Redesigning a Minibinder Against a Glutaredoxin-Like Protein

The target is a glutaredoxin-like protein from Sordariomycetes: MFVTRRLLQACRITLFSRDTCGLCTQAKGVLSDVWDKRPFQYTEVDLAKPEFKHWKNLYDFDIPVIHISKSDTPEEDINKVGKAIKLMHRFTTEQVEAKMDQVEGV

The starting design is a minibinder of 86 residues: GEESEEEIRRRISGPHAMIIMLLKNIEEMGYREVIRKTKKIAKKLTIKELKLLKKLLKESGYEEADIVIALVERFIKEKKEEEKKS

Predicted structure:
Amino acid sequence: MFVTRRLLQACRITLFSRDTCGLCTQAKGVLSDVWDKRPFQYTEVDLAKPEFKHWKNLYDFDIPVIHISKSDTPEEDINKVGKAIKLMHRFTTEQVEAKMDQVEGV
Amino acid sequence: GEESEEEIRRRISGPHAMIIMLLKNIEEMGYREVIRKTKKIAKKLTIKELKLLKKLLKESGYEEADIVIALVERFIKEKKEEEKKS
């Protein structure tokens, strides 16, 4: 008998963004809409912060960018970005859910 | 098995981050939308999770968090009443 009231978060979605990004607010809205239906672990990487300069160098002209992974995978590793399941620029709730299905193996 | 406080903290880190993101974007998203989304998040949480979420929101020092803290407090009260009836 598992506790059915526990929040289930099978995926982790990492948002790479900056405050001065016109499309990033739309992406945040999409993510909040998906979360209502399918909760996920959520983390932001603020490209304006010095500790994330390596991500800024990679993604600054492509934001908003999301990576979708299983919630139990290791933290984001820039050296493995080529294998990351991701969406960029403009994406819809349906596209996010499709990537989540891919990650979960559905 | 019995769940540690640390496991609860890890599980609500996503909900907490989502609420903070909504609050930081309230000017563009709108007050009503932020409240609506926060309610949907809070509905999925247990009393223990809501209490810890409230603590984290207070500790953030984010002044605008007061509007969602009041909401979380209301959900805690409502869920306690639901438990008494069951």

The site comprises a helical stretch of the target from T25 to D36, the loop and strand running from P39 to E44, and a loop near the N terminus bearing R6, L7 and Q9. From the binder's first helix, M18 rests against target S32, W35, F40 and Y42, flanked by P15, A17 and M21. From its second helix, I41 meets target W35, while K37 and K40 pair with target D33 and D36.

All structures and binding effects described here are computed predictions, not measurements. Each candidate is made from, and compared with, the best design so far, called the parent.

The first replacement, E28K, seems to leave predicted affinity intact. On the binder's first helix, glutamate and lysine both lie against target T25 and hydrogen-bond to it. A threonine hydroxyl can donate or accept a hydrogen bond, which may explain why either charge serves. The parent is unchanged.

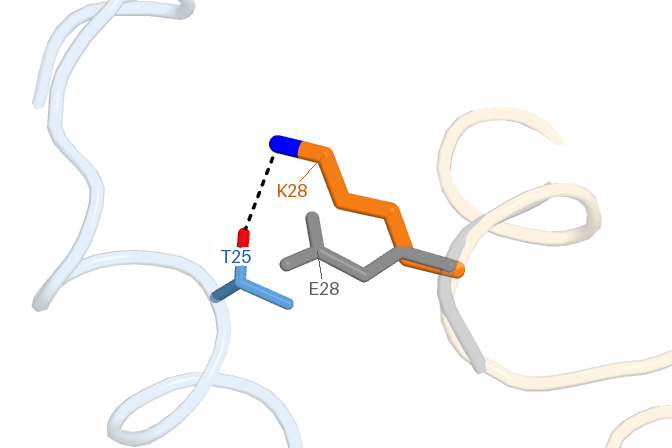
Binder replacement E28K beside target T25, with the old side chain in gray, the new one in orange and the target in blue. Each close-up shows one of several predicted models, with close polar atoms joined by dashes; the discussion ignores those that don't recur across predictions.

In mutant F75V, modelled binding is preserved. This position on the binder's fourth helix makes no lasting contact with the target as either phenylalanine or valine. The replacement is not adopted.

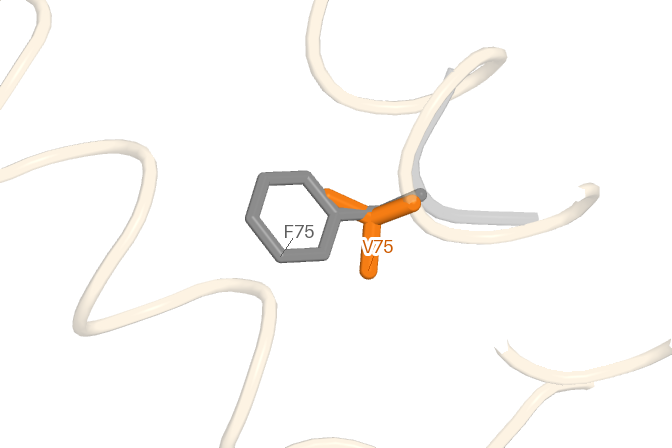
Binder replacement F75V, with no target residue near enough to draw.

The E33Y variant is a keeper, predicted to bind the target better. The glutamate on the binder's second helix sits near the like charge of target D33, whereas tyrosine is neutral and only grazes target G29, S32 and D33. Relief of repulsion is therefore a likelier cause than new packing. Elsewhere, binder N25 gains a hydrogen bond to target K28, while binder E3 and R11 lose contacts with target R6. This candidate becomes the parent.

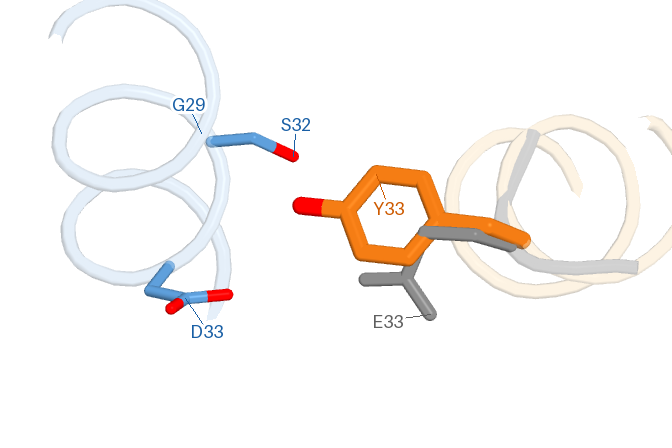
Binder replacement E33Y with target G29, S32 and D33.

Given M29H, predicted binding drops sharply. The parent's methionine, on the first helix, lies against target T25 and K28. A flexible, nonpolar chain may suit their carbon atoms better than a rigid, polar ring, but the candidate cannot be placed reliably on the target, so its contacts are unknown.

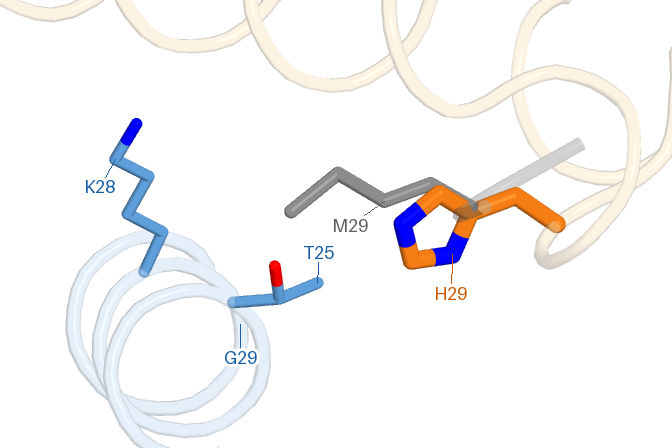
Binder replacement M29H with target T25, K28 and G29.

The P15V variant is predicted to bind the target far worse. Proline in the binder's first helix touches target L7 and W35, and valine retains only W35. Valine branches close to the backbone and may fit poorly beside the tryptophan, though the contacts alone do not explain so large a loss.

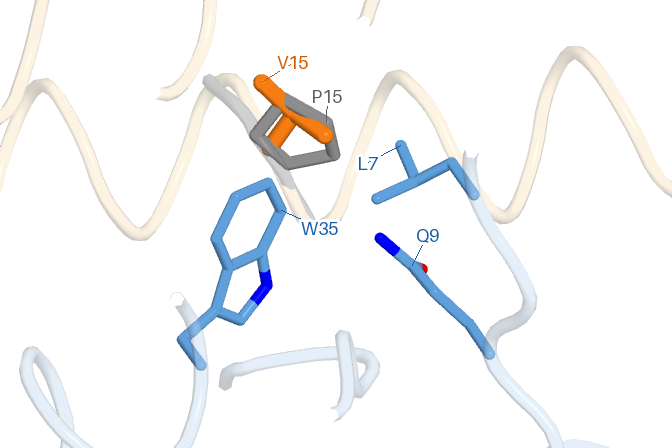
Binder replacement P15V with target L7, Q9 and W35.

N25D seems to leave computed affinity about where it was. The parent's asparagine, on the first helix, leans on target K28 and hydrogen-bonds to it. Aspartate forms a salt bridge with that lysine and a hydrogen bond with target T25. The cost of stripping water from a charged group may cancel the attraction, and the parent stays.

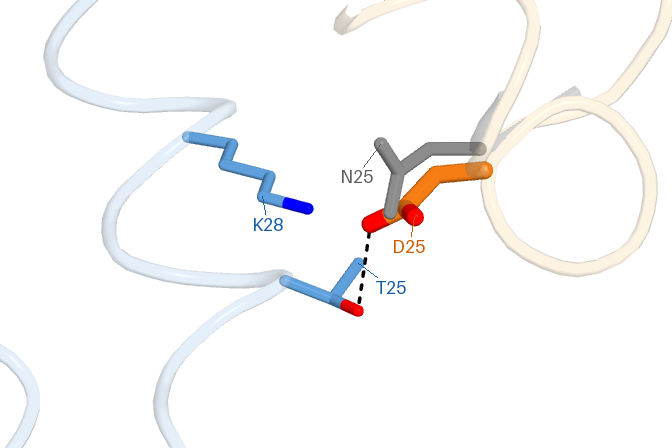
Binder replacement N25D with target T25 and K28.

In the double mutant A17Q and M29H, predicted binding is greatly diminished. Glutamine at binder position 17 rests on target Y42, as alanine does. Histidine gives up methionine's packing against target T25 and K28 and merely brushes T25 and G29. Since M29H is very damaging alone, it could account for this result, leaving the effect of A17Q unresolved.

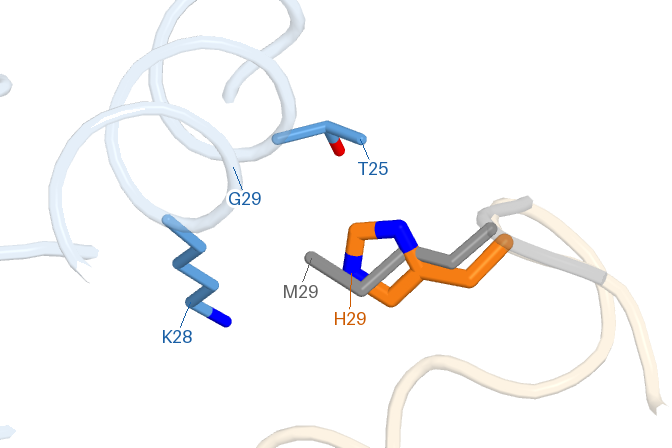
Binder replacement M29H with target T25, K28 and G29.

The P15D variant is one to drop, as it is expected to bind far worse. No dependable bound arrangement emerges. The parent's proline lies against target L7 and W35, and these largely nonpolar neighbours would probably offer a carboxylate little in return for the water it loses.

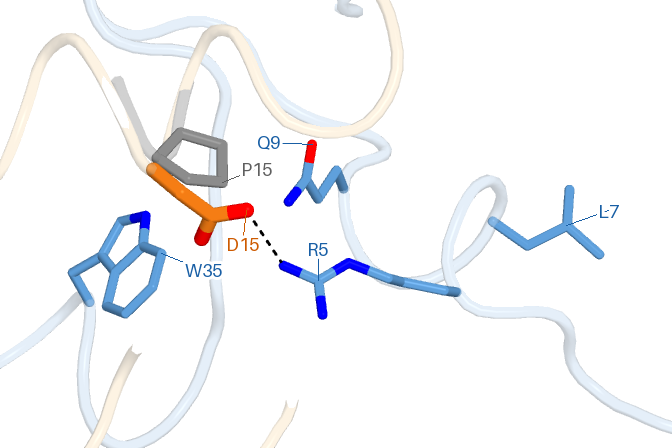
Binder replacement P15D with target R5, L7, Q9 and W35.

With M21R, modelled binding falls steeply. Methionine on the binder's first helix nestles against target K28 and Y42. Arginine would bring a positive charge toward that lysine, a plausible source of trouble, although the predicted complex is too uncertain to show it.

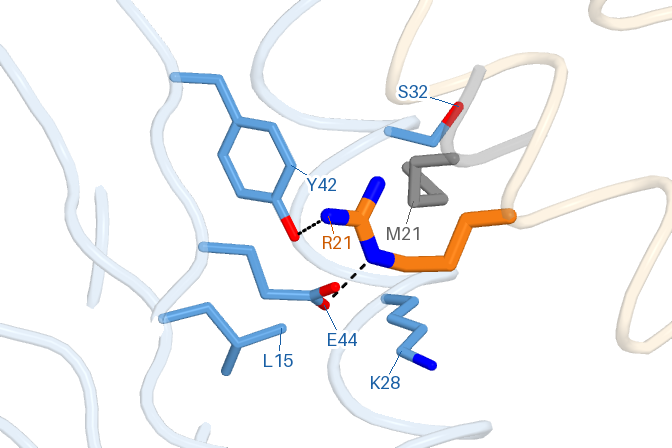
Binder replacement M21R with target L15, K28, S32, Y42 and E44.

The variant combining N25E and K44R is predicted to bind the target better. Binder E25 forms a salt bridge with target K28 and a hydrogen bond with target T25, and it packs against both. On the second helix, arginine keeps lysine's contact with target P39 and its hydrogen bond to the backbone of target D36. It exchanges target L7 for W35, while approaching the like charge of target R5. Glutamate's reach and arginine's broad, flat end may each help, but neither replacement is tested alone. Both pass into the new parent.

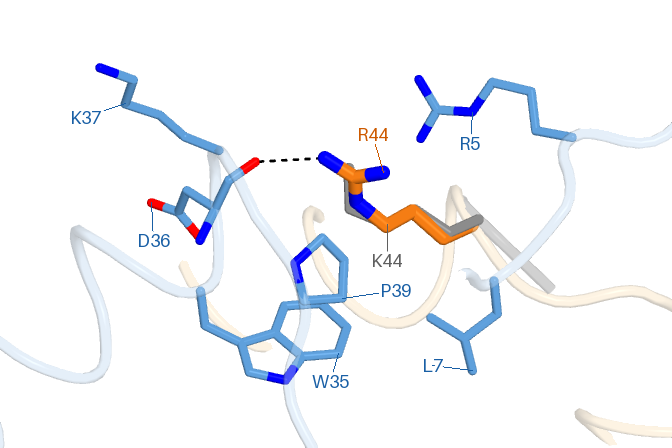
Binder replacement K44R with target R5, L7, W35, D36, K37 and P39.

Together, K40V and L45Y seem to diminish predicted affinity. Valine on the binder's second helix forfeits lysine's salt bridge with target D36 and scarcely reaches W35 or D36. In the following loop, tyrosine meets target L7 as leucine does. Binder K37 also loses its pairing with target D33. Weaker attraction to the target's aspartates is a reasonable explanation, despite a new salt bridge from binder K24 to target E44, but the two replacements cannot be judged separately.

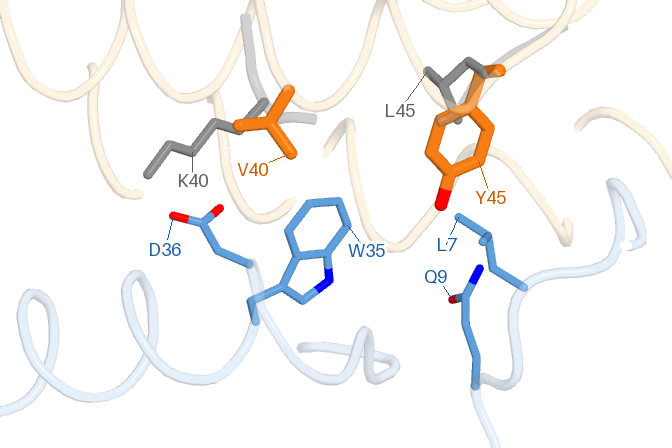
Binder replacements L45Y and K40V with target L7, Q9, W35 and D36.

In mutant K37T, computed binding is much diminished. The parent's lysine extends from the second helix to pair with target D33 and D36. Threonine hydrogen-bonds to target S32 and touches W35, but it is short and uncharged, and binder K40 loses its bridge to target D36 as well. Binder R36 takes up target S32 and D33, apparently without making good the loss.

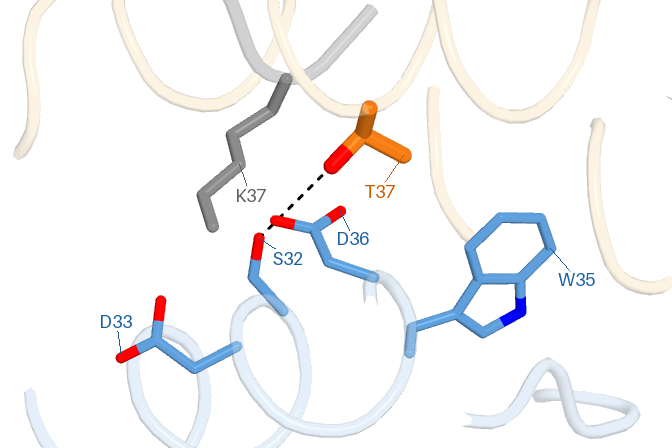
Binder replacement K37T with target S32, D33, W35 and D36.

The variant with P15Y and M18V is discarded, being predicted to bind far worse. Tyrosine contacts target Q9 and W35 in place of L7 and W35. Valine keeps target W35 and Y42 but lacks methionine's reach to S32 and F40, and the binder moves on the target. Added bulk at one position and lost length at the other could each spoil the fit.

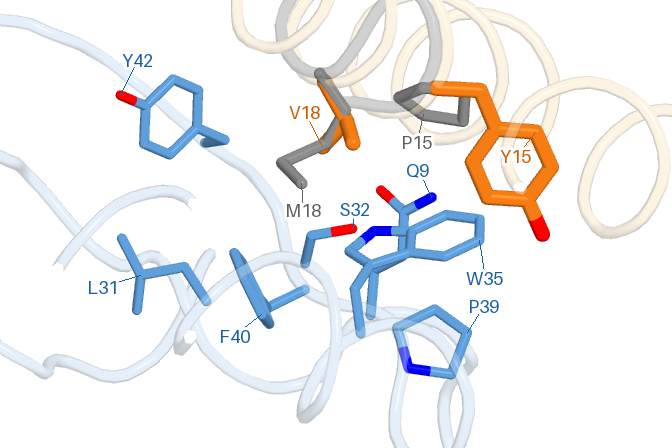
Binder replacements M18V and P15Y with target Q9, L31, S32, W35, P39, F40 and Y42.

Given M21N, expected binding drops a long way. Asparagine still touches target K28 and adds a hydrogen bond to target E44, but both it and binder M18 are now out of contact with target Y42. Binder E25 also loses its hydrogen bond to target T25. Taken with M21R, this suggests that nonpolar cover for the tyrosine matters more here than a polar partner.

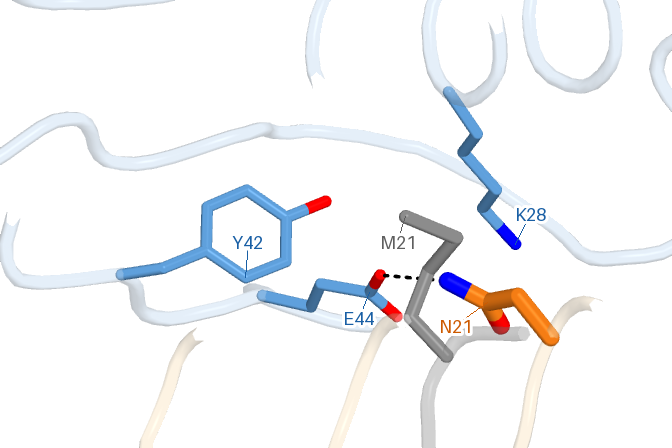
Binder replacement M21N with target K28, Y42 and E44.

The variant carrying M21Y and I41Y binds the target far worse in the prediction. Binder Y21 lies on target K28 and G29, leaving Y42, while binder Y41 keeps the contact with target W35 and adds a hydrogen bond to S32. The binder shifts, and its E25 loses contacts with target T25 and K28. Either ring, or both, may be too bulky for the parent's arrangement.

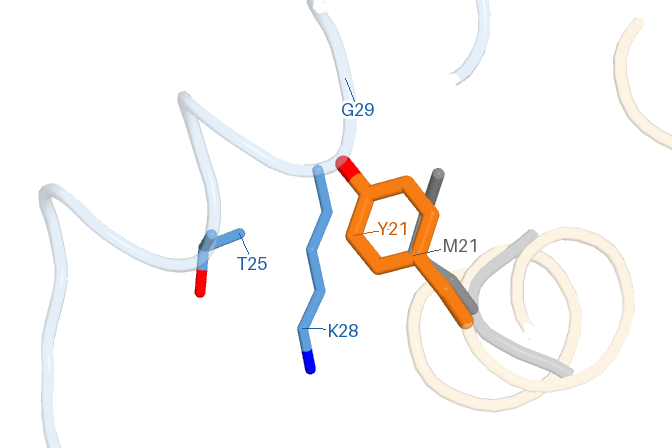
Binder replacement M21Y with target T25, K28 and G29, the old binder superimposed on the new pose.

P15A seems to enhance predicted affinity. Alanine keeps proline's contact with target W35 and lets go of L7. Next door, the backbone of binder G14 now hydrogen-bonds to target Q9, and binder R44 gains backbone-mediated hydrogen bonds with target R6 and is no longer near R5. Alanine is small and favors a regular helix, which may let the target's loop settle against the binder. Valine also loses L7, so that loss alone is unlikely to explain its opposite result. This candidate becomes the parent.

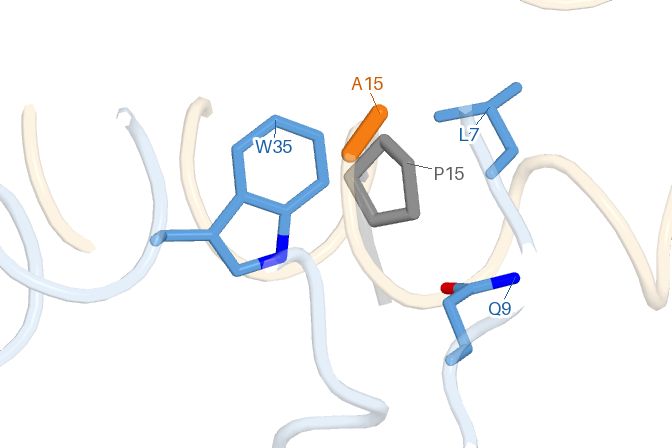
Binder replacement P15A with target L7, Q9 and W35.

In mutant A17W, modelled binding is diminished. Alanine on the first helix touches only target Y42, whereas tryptophan also spreads over K28, L31, S32 and F40. The binder changes position, and its R11, G14 and M18 lose contacts with target L7, Q9 and F40, respectively. The large ring appears to win its packing at its neighbours' expense.

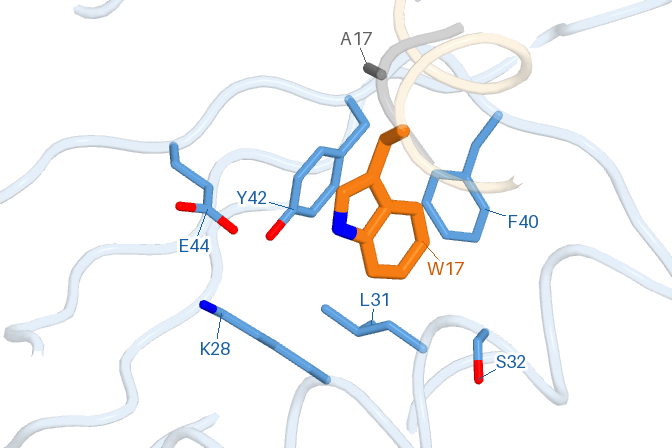
Binder replacement A17W with target K28, L31, S32, F40, Y42 and E44.

The K37R variant is dropped, with far weaker binding predicted. Arginine retains lysine's hydrogen bond to target S32 and its salt bridges with D33 and D36, while its packing moves from S32 to D33. So small a change in contacts does not explain the result.

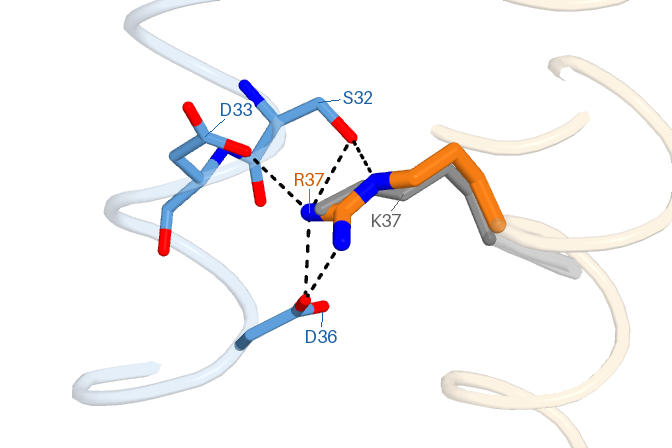
Binder replacement K37R with target S32, D33 and D36.

The best design carries P15A, N25E, E33Y and K44R, has a confidently modelled interface, and is predicted to bind far better than the start: GEESEEEIRRRISGAHAMIIMLLKEIEEMGYRYVIRKTKKIAKRLTIKELKLLKKLLKESGYEEADIVIALVERFIKEKKEEEKKS

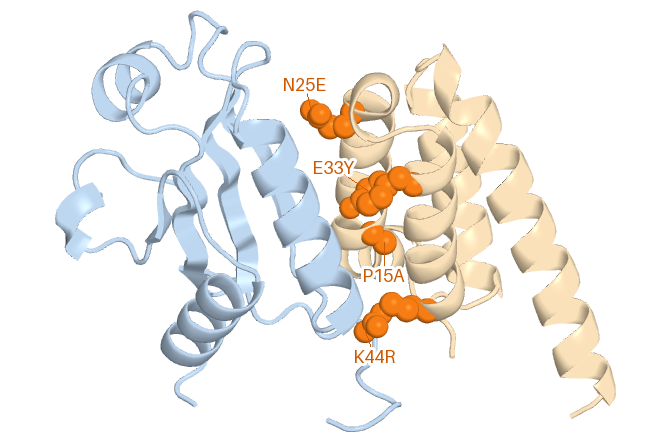
The final complex, with the target in pale blue, the binder in pale orange and the side chains that differ from the start as orange spheres.

The predictions favor a binder that covers target W35, Y42 and the neighbouring helix with nonpolar side chains of closely matched size. On the binder's first helix, this means flexible methionines at 18, 21 and 29 and small alanines at 15 and 17, supported by I41 from the second helix, although M18 and I41 are varied only alongside other replacements. Around that patch they favor complementary charge: binder K37 and K40 facing the target's aspartates, specifically lysine at 37, and a neutral residue such as tyrosine at binder position 33. Binder E25, beside target T25 and K28, and binder R44, beside target W35 and P39, are favored as a pair.

On the binder, the predictions argue against glutamate at 33, branching or negative charge at 15, a large ring at 17, polar replacements at 21 or 29, and shortening the lysines that face the aspartates. Extra contacts tend to bring no predicted benefit when they displace the binder from those it already makes.